The binder covers the exposed face of a β-sheet on its target, an HPF/RaiA family ribosome-associated protein from Bacteroidota, together with nearby loops and the edge of a helix. On this surface, small nonpolar side chains lie among acidic and basic ones.

The target sequence is: MKIQFNTDNNIKGSEKFREPLITMLSEELSRFSDKISRLEVFLTDETGKKNGQMDKRCVLEARIAGRQPVAVKSKADTIHKAVDVAVDKLKNSLTTKLDRRKNHVKKSES

The binder is a nanobody, numbered sequentially along its chain, and it starts as: QWQLVESGGGLVQAGGSLRLSCTASGRTSSDDYVGWYRQTAGNEREWVAFIDDNGGTVYADSVKGRFTISRDNAKNTVYLQMNSLKPEDTAVYYCARLAVDEDTGLNGLYWGQGTPVTVSS

Predicted starting complex, target first:
Amino acid sequence: MKIQFNTDNNIKGSEKFREPLITMLSEELSRFSDKISRLEVFLTDETGKKNGQMDKRCVLEARIAGRQPVAVKSKADTIHKAVDVAVDKLKNSLTTKLDRRKNHVKKSES
Amino acid sequence: QWQLVESGGGLVQAGGSLRLSCTASGRTSSDDYVGWYRQTAGNEREWVAFIDDNGGTVYADSVKGRFTISRDNAKNTVYLQMNSLKPEDTAVYYCARLAVDEDTGLNGLYWGQGTPVTVSS
Repeated sequence: MKIQFNTDNNIKGSEKFREPLITMLSEELSRFSDKISRLEVFLTDETGKKNGQMDKRCVLEARIAGRQPVAVKSKADTIHKAVDVAVDKLKNSLTTKLDRRKNHVKKSES
Repeated sequence: QWQLVESGGGLVQAGGSLRLSCTASGRTSSDDYVGWYRQTAGNEREWVAFIDDNGGTVYADSVKGRFTISRDNAKNTVYLQMNSLKPEDTAVYYCARLAVDEDTGLNGLYWGQGTPVTVSS
């Protein structure tokens, strides 16, 4: 699974937190690693200088062979928290799609 | 069911400009995250630009300073302004939107049909 980080101009020093986040994402998504060919990580900061709450945004886009990509969004006070929230949403979305795929065994209306 | 419609592609000389549009029909969410992608024959789709629900933008290094993504929520439309175009910008450009899947209630990335852009030297 390849992980690509994409940050806006308001997020500085991304090299320092990139490696810990790659490690965390790889661990959290490990049971889906044979399904996900590429994970795009989009990180934005609403103002870059704003001291407001919930100004960090994360979008995760998982590219899955033979299926439409799955994407989720989050916001939080910190980059790490925004990524944490997004990865939890992505795991739930992937679990639901795999459970729905498993249910193809039972007869369904075409 | 809603649809994405890209427009604004065409033939342009190097150094020229084009503005691509992506309009969603059948839905009215200002919370969508939107990305532009491009693809040349035989290659994987390449991410180009991204805009979040508050107007935050992210660009691929190959287009920084030349392309600008923007949105008009009243028209349910996202734009990609492409300036100083180069022959290597030649591709089919796709709009993708993050939206809730009505059947499952899950977030999903939805694609338009693509609009071709050709940049001649």

Nothing here rests on measurement, and every structure and outcome is a prediction. Each candidate carries one edit and is compared with the parent, meaning the best design so far.

At the start, CDR1 lies over target V59 and K73, CDR2 runs past target F42, T44, E46 and R57, and CDR3 follows the stretch from target P69 to K73. The nanobody's framework takes part too, through Y37, R45, W47 and W111.

The first candidate carries N54D in CDR2, where the asparagine rests against target E46 and hydrogen-bonds to it. The predicted effect on target engagement is a reduction relative to the parent. No reliable bound arrangement emerges, so the aspartate's contacts are unknown. It probably suffers from losing the amide's hydrogen-bond donor while holding a negative charge close to the target's glutamate.

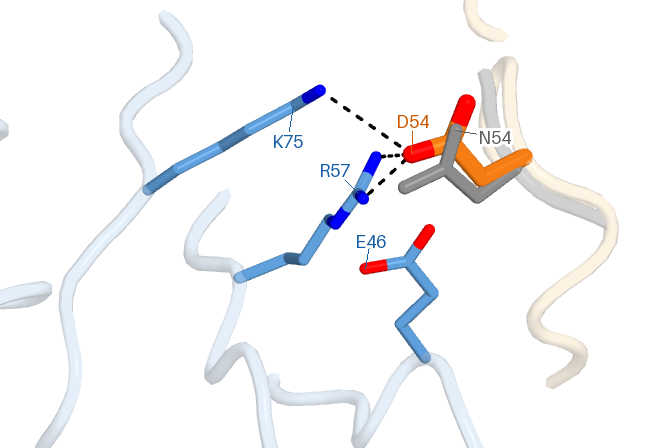
Close-up of N54D, with the old side chain in gray, the new one in orange, and target E46, R57 and K75 in blue. The close-ups each come from a single predicted structure, whose polar contacts are dashed; the discussion ignores those that don't recur across predictions.

Y33R replaces a CDR1 tyrosine that lies against target V59 and K73. If this edit is introduced, binding is predicted to suffer. The candidate cannot be placed on the target with confidence. A positive charge is plausibly a poor neighbor for a nonpolar valine and an already positive lysine.

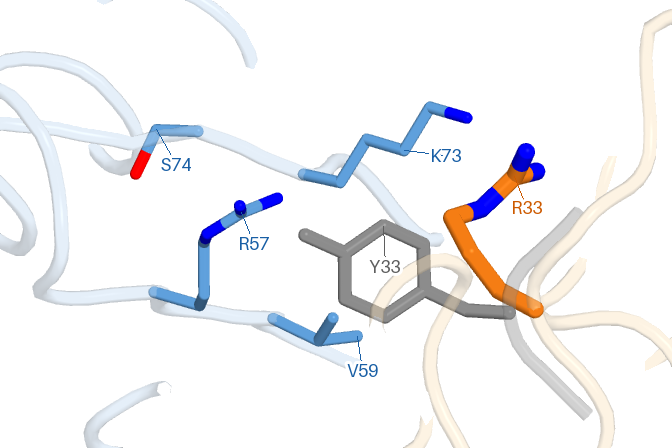
Y33R laid onto the parent's pose, with target R57, V59, K73 and S74.

T104W puts a large ring on a CDR3 position whose threonine has no lasting contact with the target. With T104W, the binder is expected to bind less tightly. Its placement becomes uncertain, and the contacts offer no explanation.

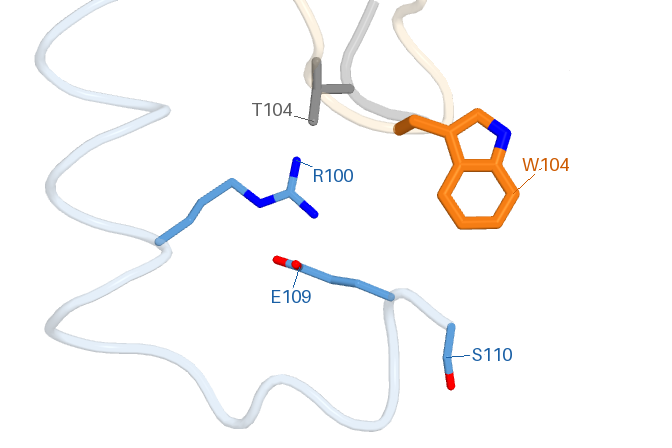
Close-up of T104W with target R100, E109 and S110.

D32T removes the charge from a CDR1 aspartate that only grazes target K73. This edit leaves predicted binding about where it was, and the parent is kept. The threonine finds no regular partner, which suggests that the position contributes little in this parent.

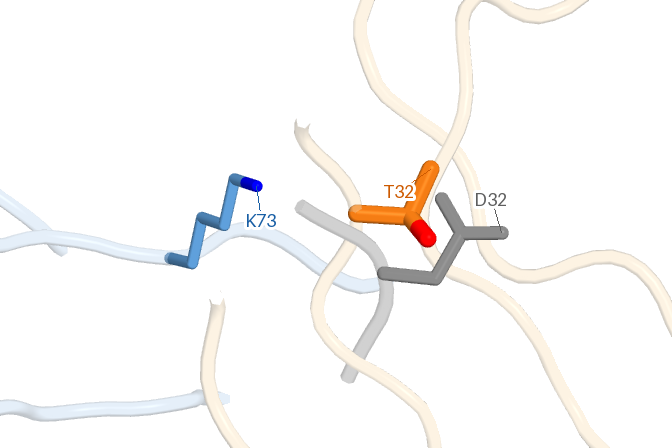
Close-up of D32T with target K73.

D52F exchanges a CDR2 aspartate, hydrogen-bonded to target T44, for an aromatic ring. Computed target engagement is greatly improved, and this candidate becomes the parent. The phenylalanine lies across target T44, R57 and V59. Threonine has a methyl group and arginine a long hydrocarbon stem, so with the valine they probably form a more nonpolar patch than their names suggest.

The surrounding interface adjusts as well. Binder D32 gains a salt bridge to target K73, binder E44 gains one to target R63, and binder Y33 hydrogen-bonds to the backbone of target S74. Meanwhile binder L109 loses its close fit against target E61, P69 and A71.

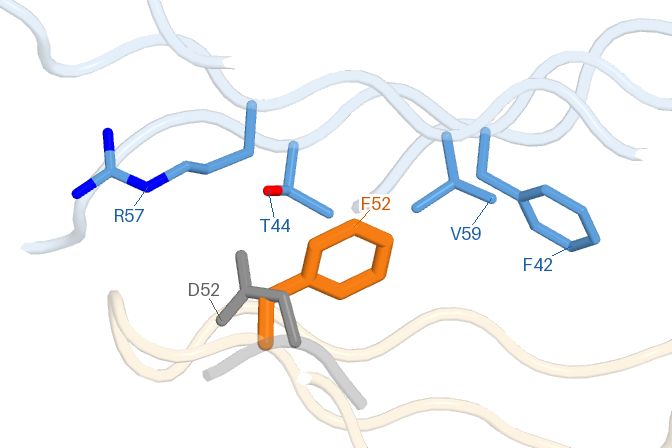
Close-up of D52F with target F42, T44, R57 and V59.

T104A trims the CDR3 threonine, which still has no consistent partner on the target. If it is introduced, the computed verdict is impaired binding. The alanine is also out of contact, but the binder loses the D32 salt bridge to target K73, the N107 hydrogen bond to that lysine's backbone, and the W111 contact with target P69. Since both a larger and a smaller residue fare worse, the threonine may help shape the loop.

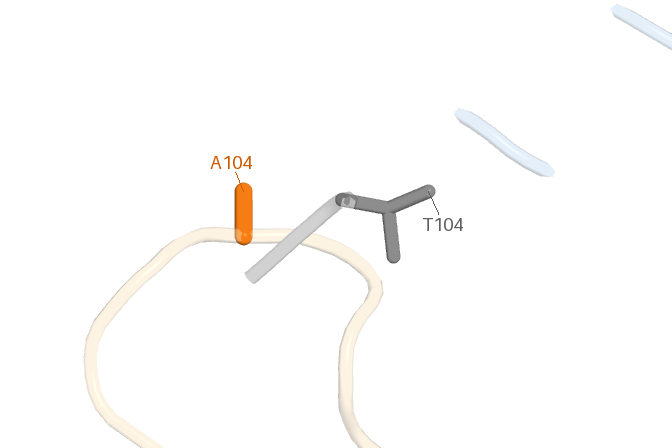
Close-up of T104A, with the parent laid onto the candidate's pose.

L98E alters a CDR3 leucine that sits among target V59, A71, V72 and K73. With L98E, the binder is expected to bind far less tightly. The modelled complex is too uncertain to read. The likely cost is burying a carboxylate against mostly nonpolar surface, which a nearby lysine seems unable to offset.

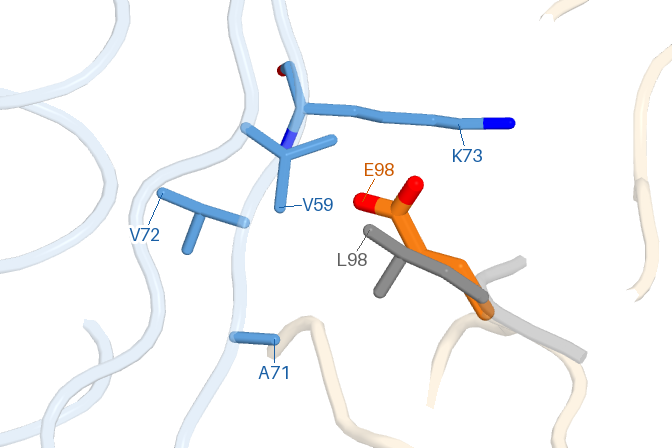
L98E laid onto the parent's pose, with target V59, A71, V72 and K73.

D31G strips the side chain from a CDR1 aspartate that holds target K73 through both a salt bridge and a backbone hydrogen bond. The edit is worth a look because it severely impairs predicted binding. No dependable binding mode remains. Glycine removes the charge and makes the backbone more flexible, and either change could be responsible.

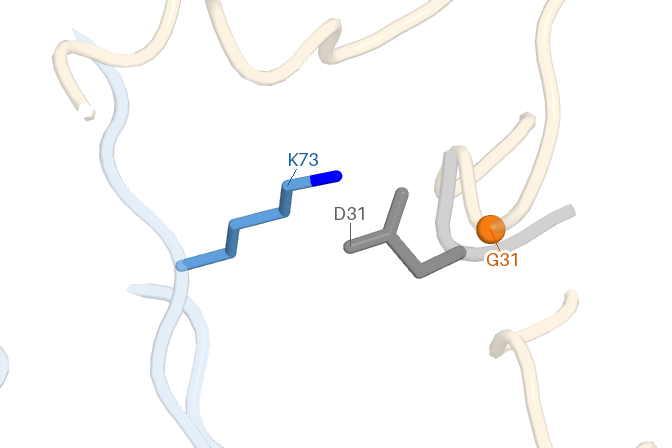
D31G laid onto the parent's pose, with target K73.

A99V enlarges a CDR3 alanine that just brushes target K73. Modelled engagement is reduced relative to the parent. The valine makes no lasting contact, and binder Y33, D53 and N107 lose contacts with target S74, R57 and V72, respectively. A branched side chain here may nudge the loops out of position.

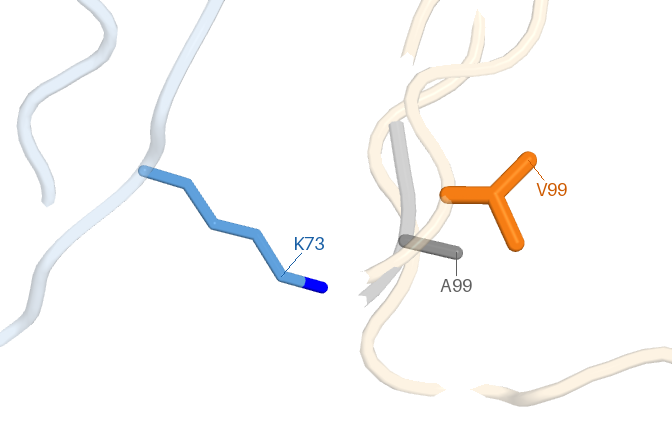
Close-up of A99V with target K73.

Y33E returns to the CDR1 tyrosine, which in this parent touches target R57, V59 and K73 and bonds to the backbone of S74. If glutamate is introduced, the prediction is weaker binding. It does form a salt bridge with target K73, and binder L109 regains target A71, but the tyrosine's other contacts disappear. So do links from binder E46, D53 and N54 to target R38, R57 and T44, respectively. With both charges faring poorly here, nonpolar cover for target V59 seems to matter more than an ion pair.

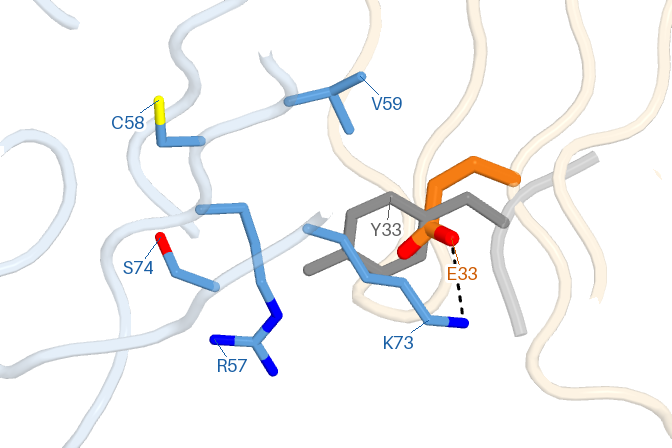
Close-up of Y33E with target R57, C58, V59, K73 and S74.

F52Y adds a hydroxyl to the CDR2 ring that covers target T44, R57 and V59. With this edit, the binder is expected to bind much less tightly. Its position on the target is no longer well defined. One possibility is that the tip of the ring is enclosed, leaving a hydroxyl with neither room nor a hydrogen-bond partner.

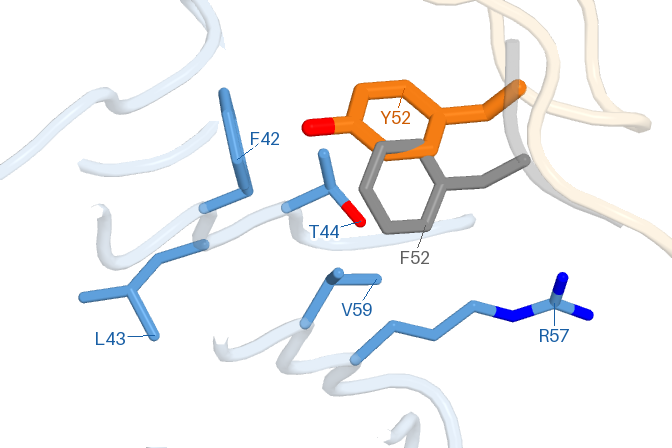
Close-up of F52Y with target F42, L43, T44, R57 and V59.

L109F enlarges a CDR3 leucine that now only skims target P69 and A71. The edit turns out to impair predicted binding. The ring reaches target E61, P69 and A71, but binder D32 and E46 lose their salt bridges to target K73 and R38, and binder Y33 loses its bond to target S74. A closer fit at one spot apparently disturbs the fit elsewhere, so an edit has to be judged across the whole interface.

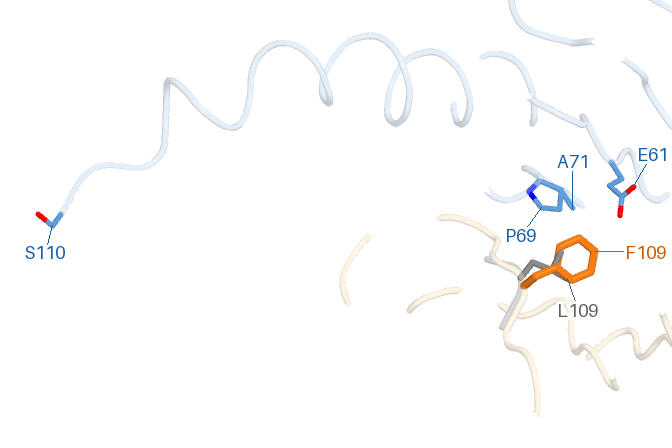
Close-up of L109F with target E61, P69, A71 and S110.

G108E gives an acidic side chain to a CDR3 glycine that has no persistent target contact. Predicted engagement improves relative to the parent, and the edit is carried forward alongside D52F. The glutamate forms a salt bridge with K97 on the target's helix, while binder N54 loses its hydrogen bond to target T44. The gain probably comes from reaching a new polar partner from a position that had none.

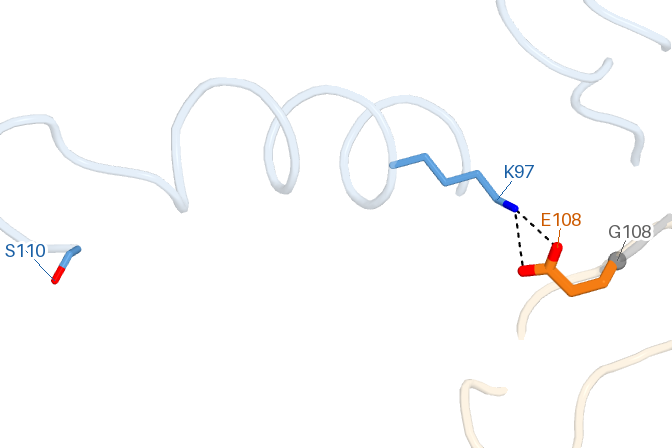
Close-up of G108E with target K97 and S110.

E108Q swaps that glutamate, paired with target K97, for its neutral amide. If it is introduced, the computed verdict is essentially no change, so the parent keeps E108. The glutamine hydrogen-bonds to the same lysine, and binder D31, W47 and L109 pick up contacts with target K75, E40 and P69, respectively. Reaching the lysine with a polar group may count for more than the charge does.

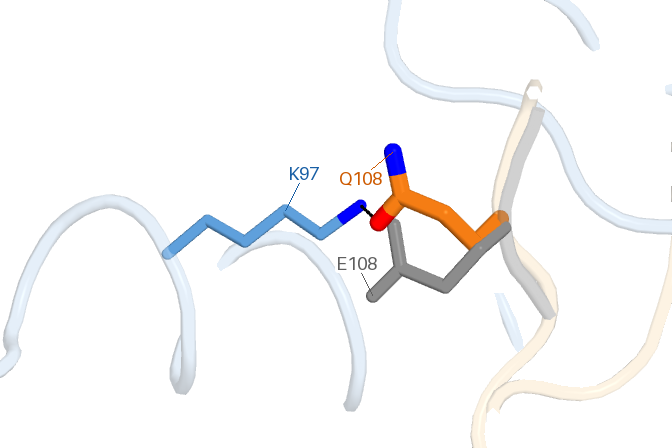
Close-up of E108Q with target K97.

F52I substitutes a branched aliphatic side chain for the CDR2 ring, which in this parent touches target F42, T44, R57 and V59. With F52I, a looser hold is expected. Isoleucine keeps target T44 and R57 but misses F42 and V59, and binder D53 no longer nestles against target R57. Being nonpolar seems insufficient without the ring's length and flat face.

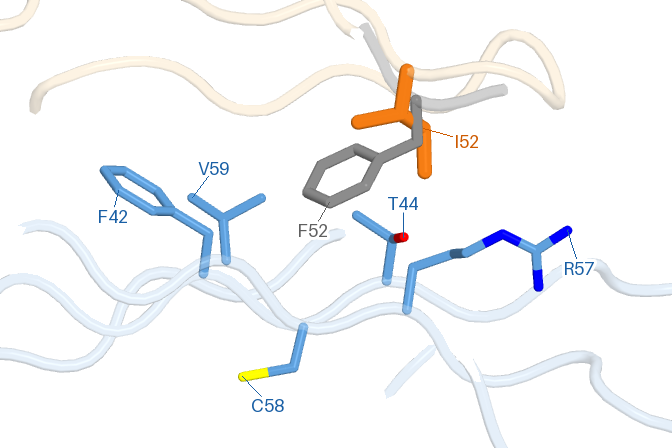
Close-up of F52I with target F42, T44, R57, C58 and V59.

L98F places a ring where the CDR3 leucine meets target V59, A71, V72 and K73. This edit is instructive because it weakens modelled binding while touching the same residues. Binder F52 loses contact with target F42, but that hardly explains the result. Leucine's shape may simply suit the space better.

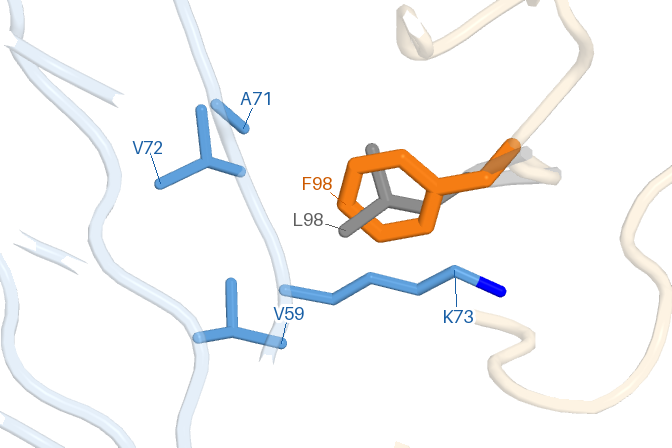
Close-up of L98F with target V59, A71, V72 and K73.

N54E revisits the CDR2 asparagine, now resting against target E46 and R57. Computed engagement is comparable to the parent's, and the edit is not kept. The glutamate touches target E46 and K50 and forms a salt bridge with R57. Binder G56 gains a backbone hydrogen bond to target E46 and binder L109 meets target P69, while binder F52 parts from target F42. Negative charge alone therefore cannot explain N54D. The longer side chain may reach a positive partner more easily, although the two edits are made in different parents.

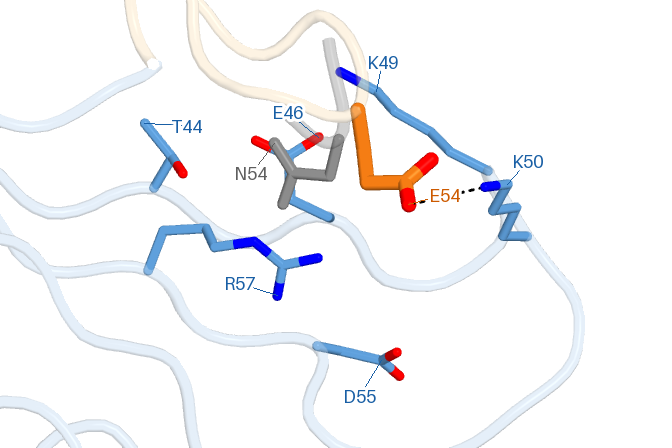
Close-up of N54E with target T44, E46, K49, K50, D55 and R57.

N107I changes a CDR3 asparagine that leans on target V72 and hydrogen-bonds to the backbone of K73. If it is introduced, binding is predicted to fall sharply. Isoleucine touches both residues, but its side chain cannot make the hydrogen bond. Binder L98 also loses target V72, though binder N54 regains its bond to target T44. The asparagine probably pins CDR3 to the target strand in a way that nonpolar contact cannot replace.

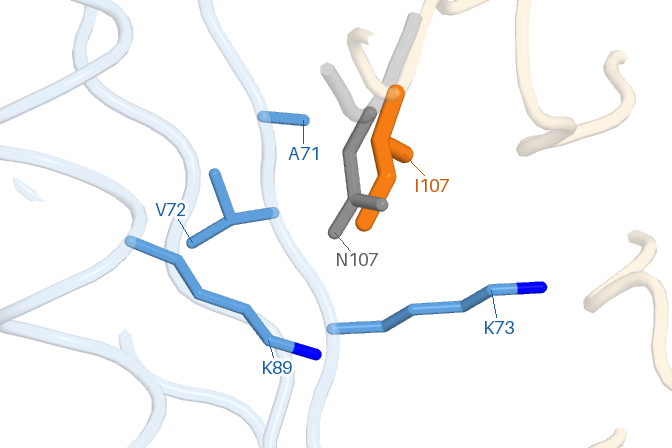
Close-up of N107I with target A71, V72, K73 and K89.

Y33P puts proline in place of the CDR1 tyrosine, which still covers target R57, V59 and K73 and bonds to the backbone of S74. With Y33P, the binder is expected to bind more tightly, and the edit is kept. Proline retains the contacts with target V59 and K73. Binder D31 loses its backbone hydrogen bond to target K73 but gains a salt bridge to K75, and binder L98 now makes a backbone bond to target K73. Binder N54 bonds to target T44, while binder F52 leaves target F42.

Unlike arginine or glutamate, proline offers an uncharged surface to the target's valine, and its restricted backbone may also steady the loop. The tyrosine's size and hydrogen bond appear dispensable.

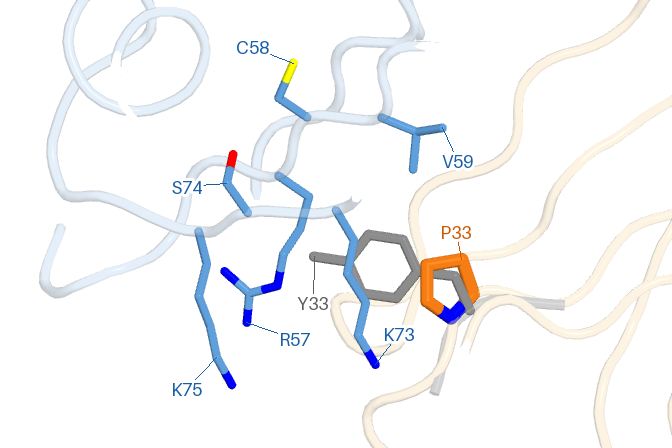
Close-up of Y33P with target R57, C58, V59, K73, S74 and K75.

The best design overall combines Y33P, D52F and G108E. It is predicted to bind far better than the start, and its interface is modelled with confidence.

Its sequence is: QWQLVESGGGLVQAGGSLRLSCTASGRTSSDDPVGWYRQTAGNEREWVAFIFDNGGTVYADSVKGRFTISRDNAKNTVYLQMNSLKPEDTAVYYCARLAVDEDTGLNELYWGQGTPVTVSS

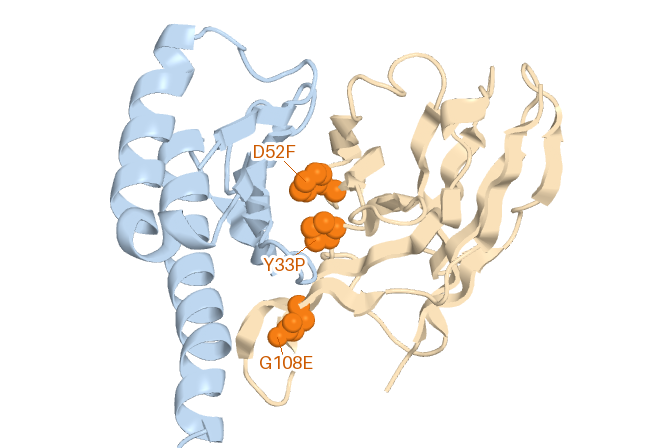
The whole final complex, with the target in pale blue, the binder in pale orange, and the side chains introduced by Y33P, D52F and G108E as orange spheres.

Against this target, the predictions favor well-fitted nonpolar side chains around target V59. Phenylalanine at binder position 52 spans that valine and target T44 and R57. Leucine at binder position 98 continues the cover over target A71, V72 and K73, and compact proline suits binder position 33. Shape matters at the first two sites, where tyrosine or isoleucine at 52 and phenylalanine at 98 all fare worse.

Around that center, the predictions favor polar partners for the target's basic residues and exposed backbone. Binder D31, D32 and D53 pair with target K75, K73 and R57, respectively, and binder N107 holds the backbone of target K73. Binder position 108 takes glutamate or glutamine to reach target K97, and binder position 54 accepts asparagine or glutamate. The unedited framework adds W47 against target N6 and F42, Y37 against target E61, and glutamates against target R38 and R63.

The predictions argue against charge at binder positions 33 and 98, aspartate at 52 or 54, glycine at 31, and loss of the hydrogen-bonding side chain at 107. They also favor leaving binder A99, T104 and L109 alone, since even these lightly engaged or noncontacting CDR3 residues seem to affect how the rest of the interface fits.